# Shaping a Minibinder for PTS System Subunit IIABC

The target is PTS system subunit IIABC from Gammaproteobacteria, possibly a single domain of it: MKVKDSLKDSFDDSSANLFKLGAENIFLGRKAATKEEAIRFAGEQLVKGGYVEPEYVQAMLDREKLTPTYLGESIAVPHGTVEAKDRVLKTGVVFCQYPEGVRFGEEEDDIARLVIGIAARNNEHIQVITSLTNALDDESVIERLAHTTSVDEVLELLAGRK

The starting binder has 66 residues: SEEERREERHAKLVARVGALLFEHVYNMAKEAEEEGSEEKREEALRKVKEVPDHLEMLEERPEERQ

In silico complex, binder last:
């Protein structure tokens, strides 16, 4: 039986054109000793991809100091401060996988294996975050994403769940 | 039990997503006020309604809906 009726996409109709996740935005098998190292990597890839100016990397580190962007269930969504909004050139994400985990919060089990860096023009953060949480609303999908060595599987899991 | 721990972790995730999404709604509303932008004000009002609907959907996990 195929899942033909997905209610989790109710927020994607207008946001489907906000950003495209391609193979060039997916980074598997990474290791980091600290969340700052993982956040800096995500920001550097957003710079290389043309999503943000270089100053946004520090803005992401600054934003994380205010409150952690760890959502739980192995997912962190680092992004910059509101004051850095003019440093965002286009909306997009970078998907960074840490199979061994990176501490992203104060509780002992606040370990991120999926670190998804977000660049969004001001009013698009909500749509990006809801699209991500909708796609990651399944524990089995999270486990596959945390362990896969296949970029194509990441693309299929995040896009093909429709 | 393990099921209770899963439910607690899930509830925490929903709460954290909610806090993050409403932070952005608040920032949108503040920007609209500072700029006097009717467009941004209307968008913020729409998000005040849309965000809770998303959170309710997240609270009901896919396997629980079946």
């Amino acid at each position: 039986m195929k899942v033909k009726d997905s209610l989790k996409d109710s927020f994607d109709d207008s946001s489907a054109n906000l950003f495209k996740l391609g193979a060039e935005n997916i980074f598997l098998g990474r290791k980091a000793a600290t969340k700052e190292e993982a956040i800096r990597f995500a920001g550097e890839q957003l710079v290389k991809g043309g999503y943000v100016e270089p100053e946004y990397v520090q803005a992401m580190l600054d934003r994380e100091k205010l409150t952690p962007t760890y959502l739980g269930e192995s997912i962190a969504v680092p992004h910059g401060t509101v004051e850095a909004k003019d440093r965002v050139l286009k909306t997009g994400v970078v998907f960074c996988q840490y199979p061994e985990g990176v501490r992203f919060g104060e509780e002992e089990d606040d370990i991120a294996r999926l670190v998804i860096g977000i660049a969004a023009r001001n009013n698009e953060h909500i749509q990006v975050i809801t699209s991500l949480t909708n796609a990651l609303d399944d524990e089995s999908v999270i486990e596959r994403l945390a362990h896969t060595t296949s970029v194509d599987e990441v693309l299929e899991l995040l896009a093909g769940r429709k | 039990s393990e099921e209770e721990r899963r439910e607690e972790r899930h509830a925490k995730l929903v709460a954290r997503v909610g806090a993050l999404l409403f932070e952005h709604v608040y920032n949108m509303a503040k920007e609209a006020e500072e700029e006097g932008s009717e467009e941004k004000r209307e968008e913020a009002l729409r998000k005040v309604k849309e965000v809770p609907d998303h959170l309710e959907m997240l609270e009901e996990r896919p396997e629980e809906r079946q």

The site mixes nonpolar and charged surfaces. Binder helix 1 runs across target L71, H79, I126 and I129, forming salt bridges with target R63, K85, E107 and D110. Binder helix 2 meets target T130, T133, N134 and D137.

All structures and outcomes here come from computational prediction and scoring of the interface, not from measurement. Each design is made from, and compared with, the best so far, called the working design.

## The loop around target E73

Design 1 combines K12->H, M57->T, L58->Q and R61->K, and is strongly disfavored by the calculation. In the starting binder, K12 and R61 form salt bridges with target E107 and E73, L58 rests against target T133 and D137, and M57 only grazes the surface. The variant cannot be placed reliably, so its contacts are unknown and no single edit can be blamed.

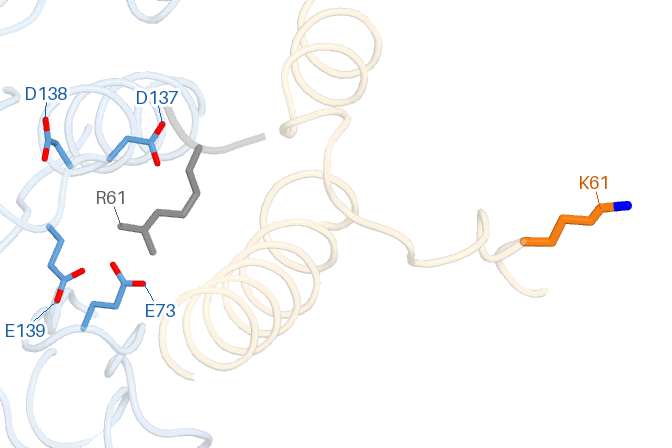
R61->K near target E73, D137, D138 and E139, with the variant laid onto the earlier pose, the old side chain gray, the new one orange and target residues blue. In every panel, a dashed line is a polar contact in that particular model; the discussion ignores those that don't recur across predictions.

Design 2 makes L13->I, L21->F, M28->F and E35->R, a set predicted to be very harmful. Originally, binder L13 lies along target L71, G72 and E73, and L21 against target I126, I129 and T130. Binder M28 meets target N123, while E35 brushes target K85. The new rings may crowd the interface, but without a dependable pose this remains a guess.

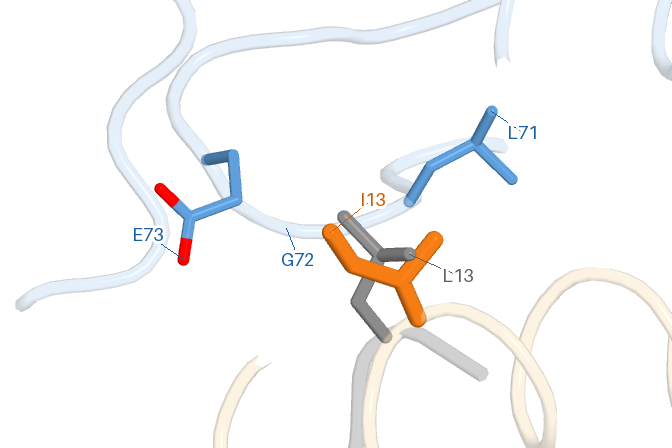
L13->I beside target L71, G72 and E73.

Design 3 carries only L13->F and is favored by the calculation. The phenylalanine keeps contact with target L71 and E73 and trades G72 for T133. Binder M57 also settles against target N134. The larger, flat side chain probably helps by spanning the space between the target's loop and its neighboring helix. This becomes the working design.

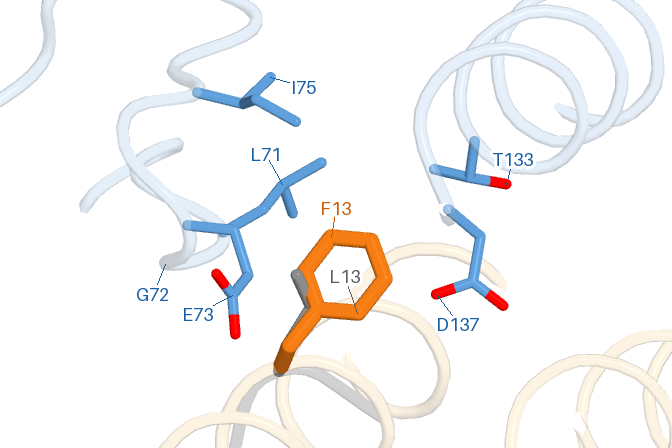
L13->F among target L71, G72, E73, I75, T133 and D137.

Design 4 pairs F13->Q with L58->Q and is predicted to be harmful. Binder Q13 retains target E73 but loses L71 and T133, and Q58 only skims target T133 and D137. Binder H54 and M57 lose their packing against target N134. A new salt bridge from binder R9 to target E73 apparently cannot make up for replacing nonpolar side chains with amides.

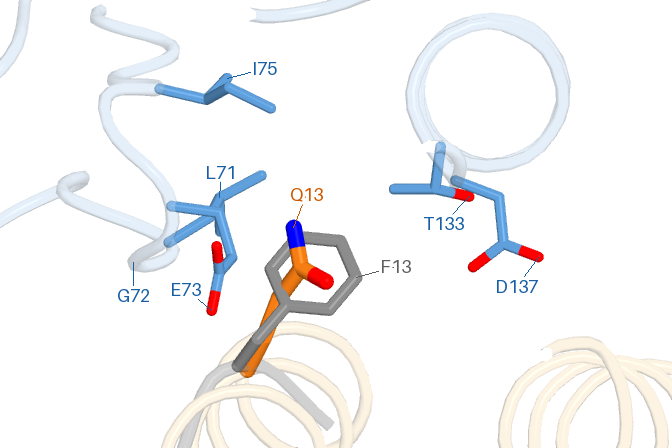
F13->Q with target L71, E73 and T133.

## Helix 2 and the acidic rim

Design 5 introduces K12->E and L58->P, and the calculation strongly disfavors it. Neither new residue holds a lasting target contact, so the salt bridge to target E107 and the leucine's packing both disappear. The binder shifts, also breaking the links from its R16 to target D110 and its H54 to target T133. Charge repulsion and a proline-distorted helix are both plausible causes.

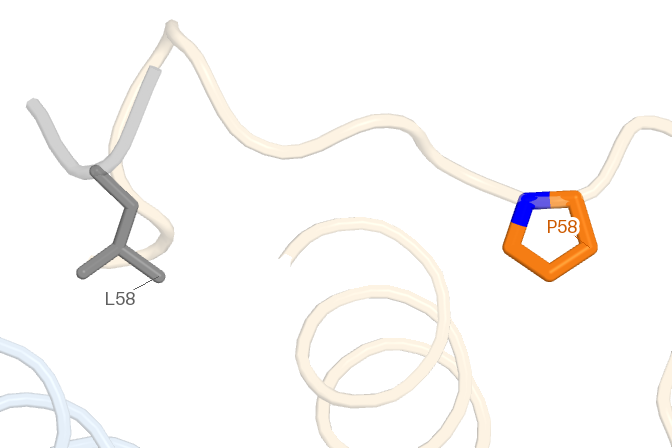
L58->P, with the old binder laid onto the new pose and no target residue near enough to draw.

Design 6, the single edit H54->L, is predicted to be harmful. The histidine sits against target T130 and N134 and hydrogen-bonds to T133, whereas leucine keeps only T130. Binder L21 also loses target T130, and M57 loses target N134. This patch of hydroxyl and amide groups seems to suit a side chain that can hydrogen-bond as well as pack.

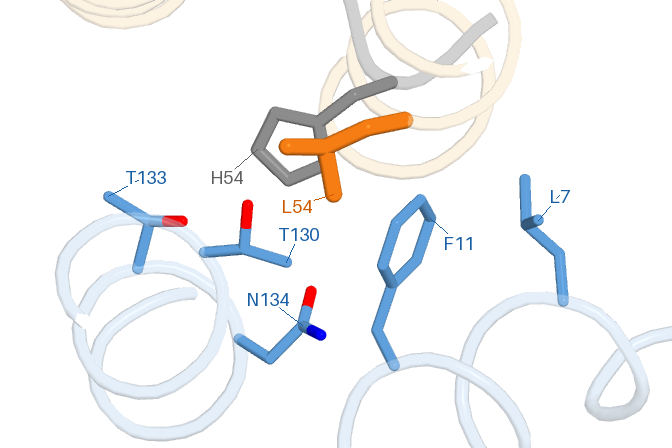
H54->L near target L7, F11, T130, T133 and N134.

Design 7 brings together K12->Q, F13->I, R16->G and E64->R, and is strongly disfavored. The salt bridges to target E107 and D110 vanish, and binder I13 reaches only target E73. Binder R16 had also lain against target Y70 and L71, showing how arginine supplies both packing and charge. Glycine offers little of either and may loosen the helix. Binder position 64 has no lasting contact in either form.

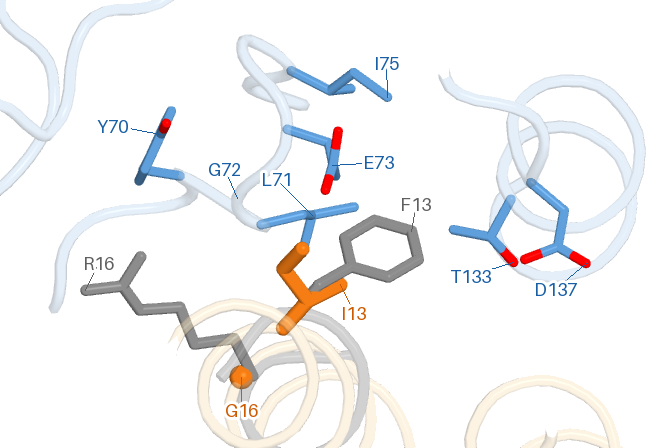
F13->I and R16->G with target Y70, L71, E73 and T133.

Design 8 contains F13->A, E23->Y, E35->P and K47->M, and is predicted to be harmful. Binder A13 loses target L71 and T133, and Y23 leans on target R63 without the former salt bridge. Binder M47 keeps target I126 but loses Q127, while P35 gives up a glancing contact with target K85. Any of these losses could contribute.

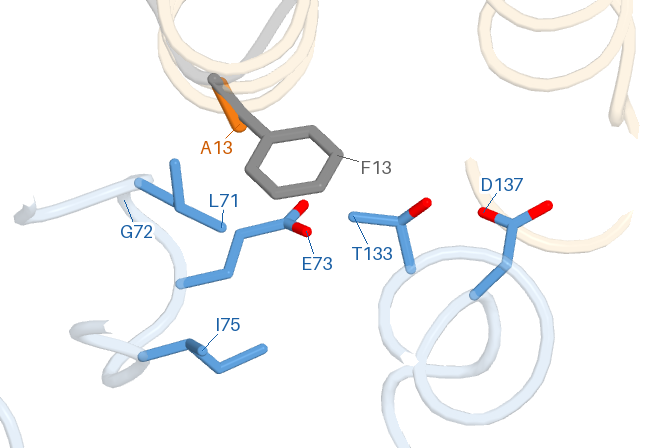
F13->A beside target L71, E73 and T133.

Design 9 makes R16->Y and V51->Q, which the calculation disfavors by a wide margin. Tyrosine cannot reproduce the salt bridge from binder R16 to target D110, and may fit differently against target Y70 and L71. Binder V51 had only brushed target I126. No reliable placement emerges, so the new contacts cannot be examined.

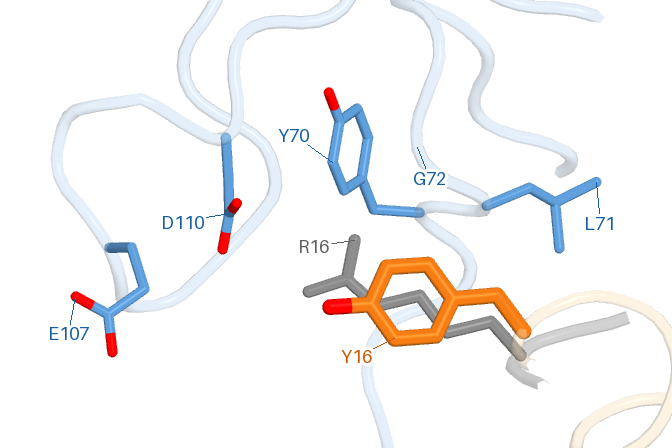
R16->Y near target Y70, L71, E107 and D110.

Design 10, with P52->V and E63->R, is predicted to be helpful. Neither original residue holds a target contact, but the binder's new R63 forms a salt bridge with target D137. Binder F13 now reaches D137 too, while binder V25 leaves target I126. A positive charge plausibly suits this acidic loop. Binder V52 stays off the target, though removing proline may steady helix 2, so the credit cannot be assigned. Both edits enter the working design.

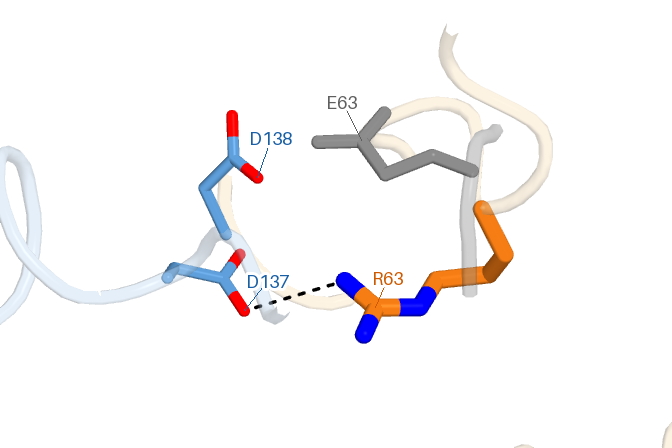
Binder E63->R beside target D137 and D138.

## The surface from target H79 to D137

Design 11 combines H24->F, M28->I, K49->R and P62->F, and is favored by the calculation. Binder F24 exchanges a hydrogen bond to target H79 for packing against it, keeps target H125 and I126, and adds I129. Binder I28 meets target N123 as methionine did, and positions 49 and 62 remain without stable contacts. Binder N27 loses target V82, and R61 loses target D137. Fuller nonpolar packing by F24 is a likely explanation, though the edit is not tested alone. All four edits are carried forward.

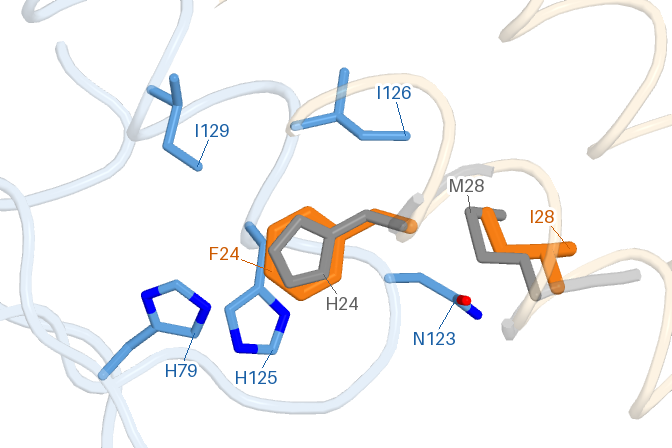
H24->F and M28->I with target H79, N123, H125, I126 and I129.

Design 12 applies F13->V and L21->M, and is predicted to be harmful. Binder F13 by now spans target L71, G72, E73, T133 and D137, of which valine reaches only G72. Binder M21 keeps target I129 and T130 but loses I126. Binder L20 and F24 also slip off target H79 and I129, respectively, suggesting that helix 1 fits less closely despite some new contacts elsewhere.

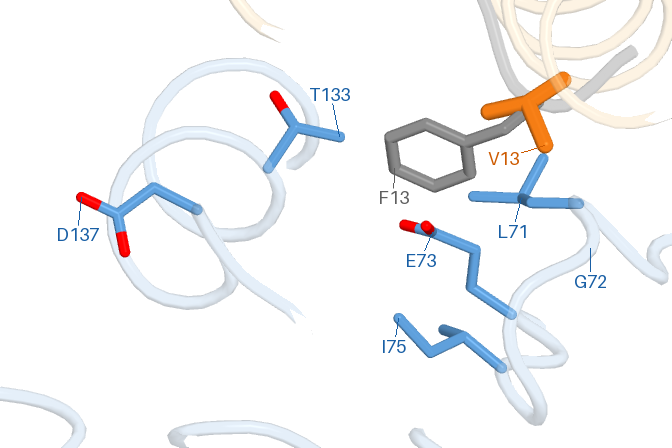
F13->V among target L71, G72, E73, T133 and D137.

Design 13 joins R6->T with F13->Q, and the calculation disfavors it. Binder T6 loses the salt bridge to target E139, and Q13 again touches only target E73. Binder R9 and R61 gain salt bridges, while H10 and L58 lose their hold on target D137. As in design 4, new charge pairs do not appear to replace what is lost.

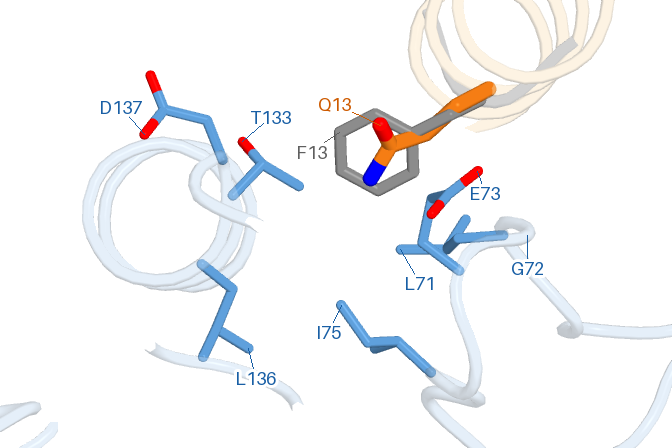
F13->Q near target L71, E73, T133, L136 and D137.

Design 14 carries L20->E, V25->F, I28->V and R65->K, and is predicted to be very harmful. Binder E20 pairs with target R63 but abandons the leucine's packing against target H79 and I129. Binder K65 keeps a hydrogen bond to the backbone of target D137 while losing the salt bridge. Contacts at binder positions 25 and 28 change little. Putting a charge in a packed position may be the main cost, since a carboxylate is hard to strip of water.

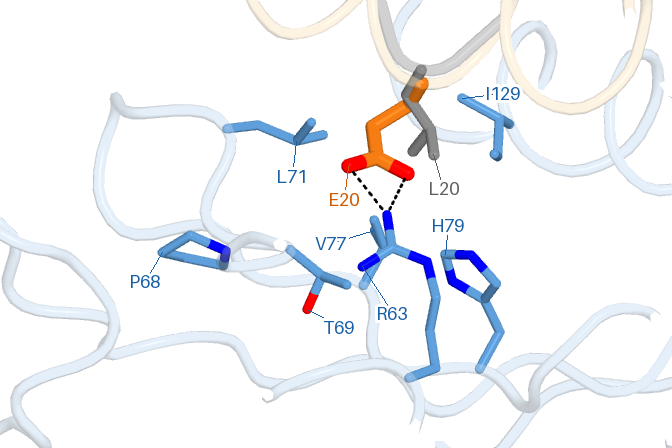
L20->E with target R63, L71, V77, H79 and I129.

Design 15 makes F13->V, F24->K, L58->N and R61->I, and is strongly disfavored by the calculation. Binder K24 hydrogen-bonds to target H79 and retains much of the packing, but loses target I129 and brings a positive charge near target R63. Binder V13 again meets only target G72. Binder N58 and I61 merely graze target D137, and the hydrogen bonds from R61 to target N134 are gone. Repulsion and lost packing probably add together.

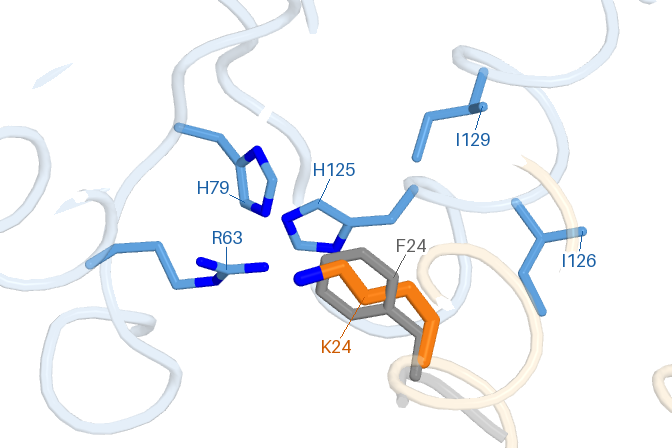
F24->K beside target R63, H79, H125, I126 and I129.

## The edge at target K85

Design 16, E31->K alone, is predicted to be harmless, with about the same result as the working design, which is retained. A salt bridge with target K85 gives way to neighboring positive charges, so the contacts alone do not explain the tolerance. Perhaps water screens these flexible side chains.

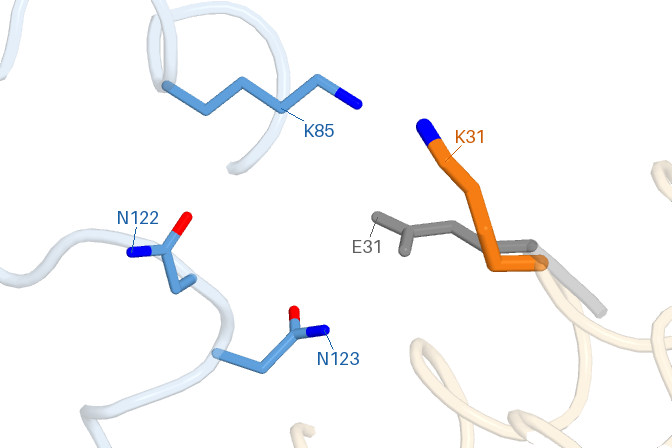
E31->K near target K85, N122 and N123.

## The whole interface

The overall best is design 11, which the calculation favors far above the start and places with confidence. It carries L13->F, H24->F, M28->I, K49->R, P52->V, P62->F and E63->R.

Its sequence is: SEEERREERHAKFVARVGALLFEFVYNIAKEAEEEGSEEKREEALRKVREVVDHLEMLEERFRERQ

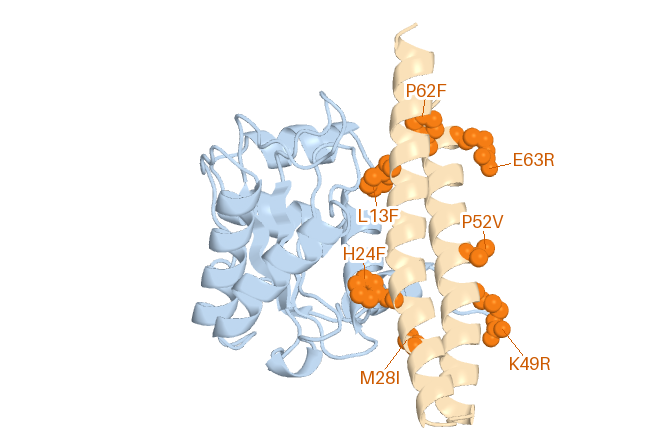
The final complex, with the target pale blue, the binder pale orange and side chains that differ from the start as orange spheres.

The predictions favor a nonpolar stripe along binder helix 1, where F13, V17, L20, L21 and F24 cover target L71, H79, I126, I129 and T133. Phenylalanine at binder position 13 has the clearest support, since it helps on its own and every design replacing it fares worse. Support for F24 comes only from combined edits.

Around this stripe, the predictions favor complementary polar groups. Binder R6, K12 and R16 pair with target E139, E107 and D110, and binder E23 with target R63. On helix 2, hydrogen-bonding H54 is preferred to leucine, L58 packs against target D137, and R61 hydrogen-bonds to target N134. In the final model, binder R65 rather than binder R63 supplies the salt bridge to D137. Binder position 31 tolerates either charge.

The calculation disfavors designs with smaller or polar residues at binder position 13, charges at 20 or 24, loss of the basic residues at 12 and 16, or glycine or proline at helical contact positions. Those warnings rest on combined edits, but together they suggest that a new salt bridge is seldom worth the loss of close nonpolar packing on this target.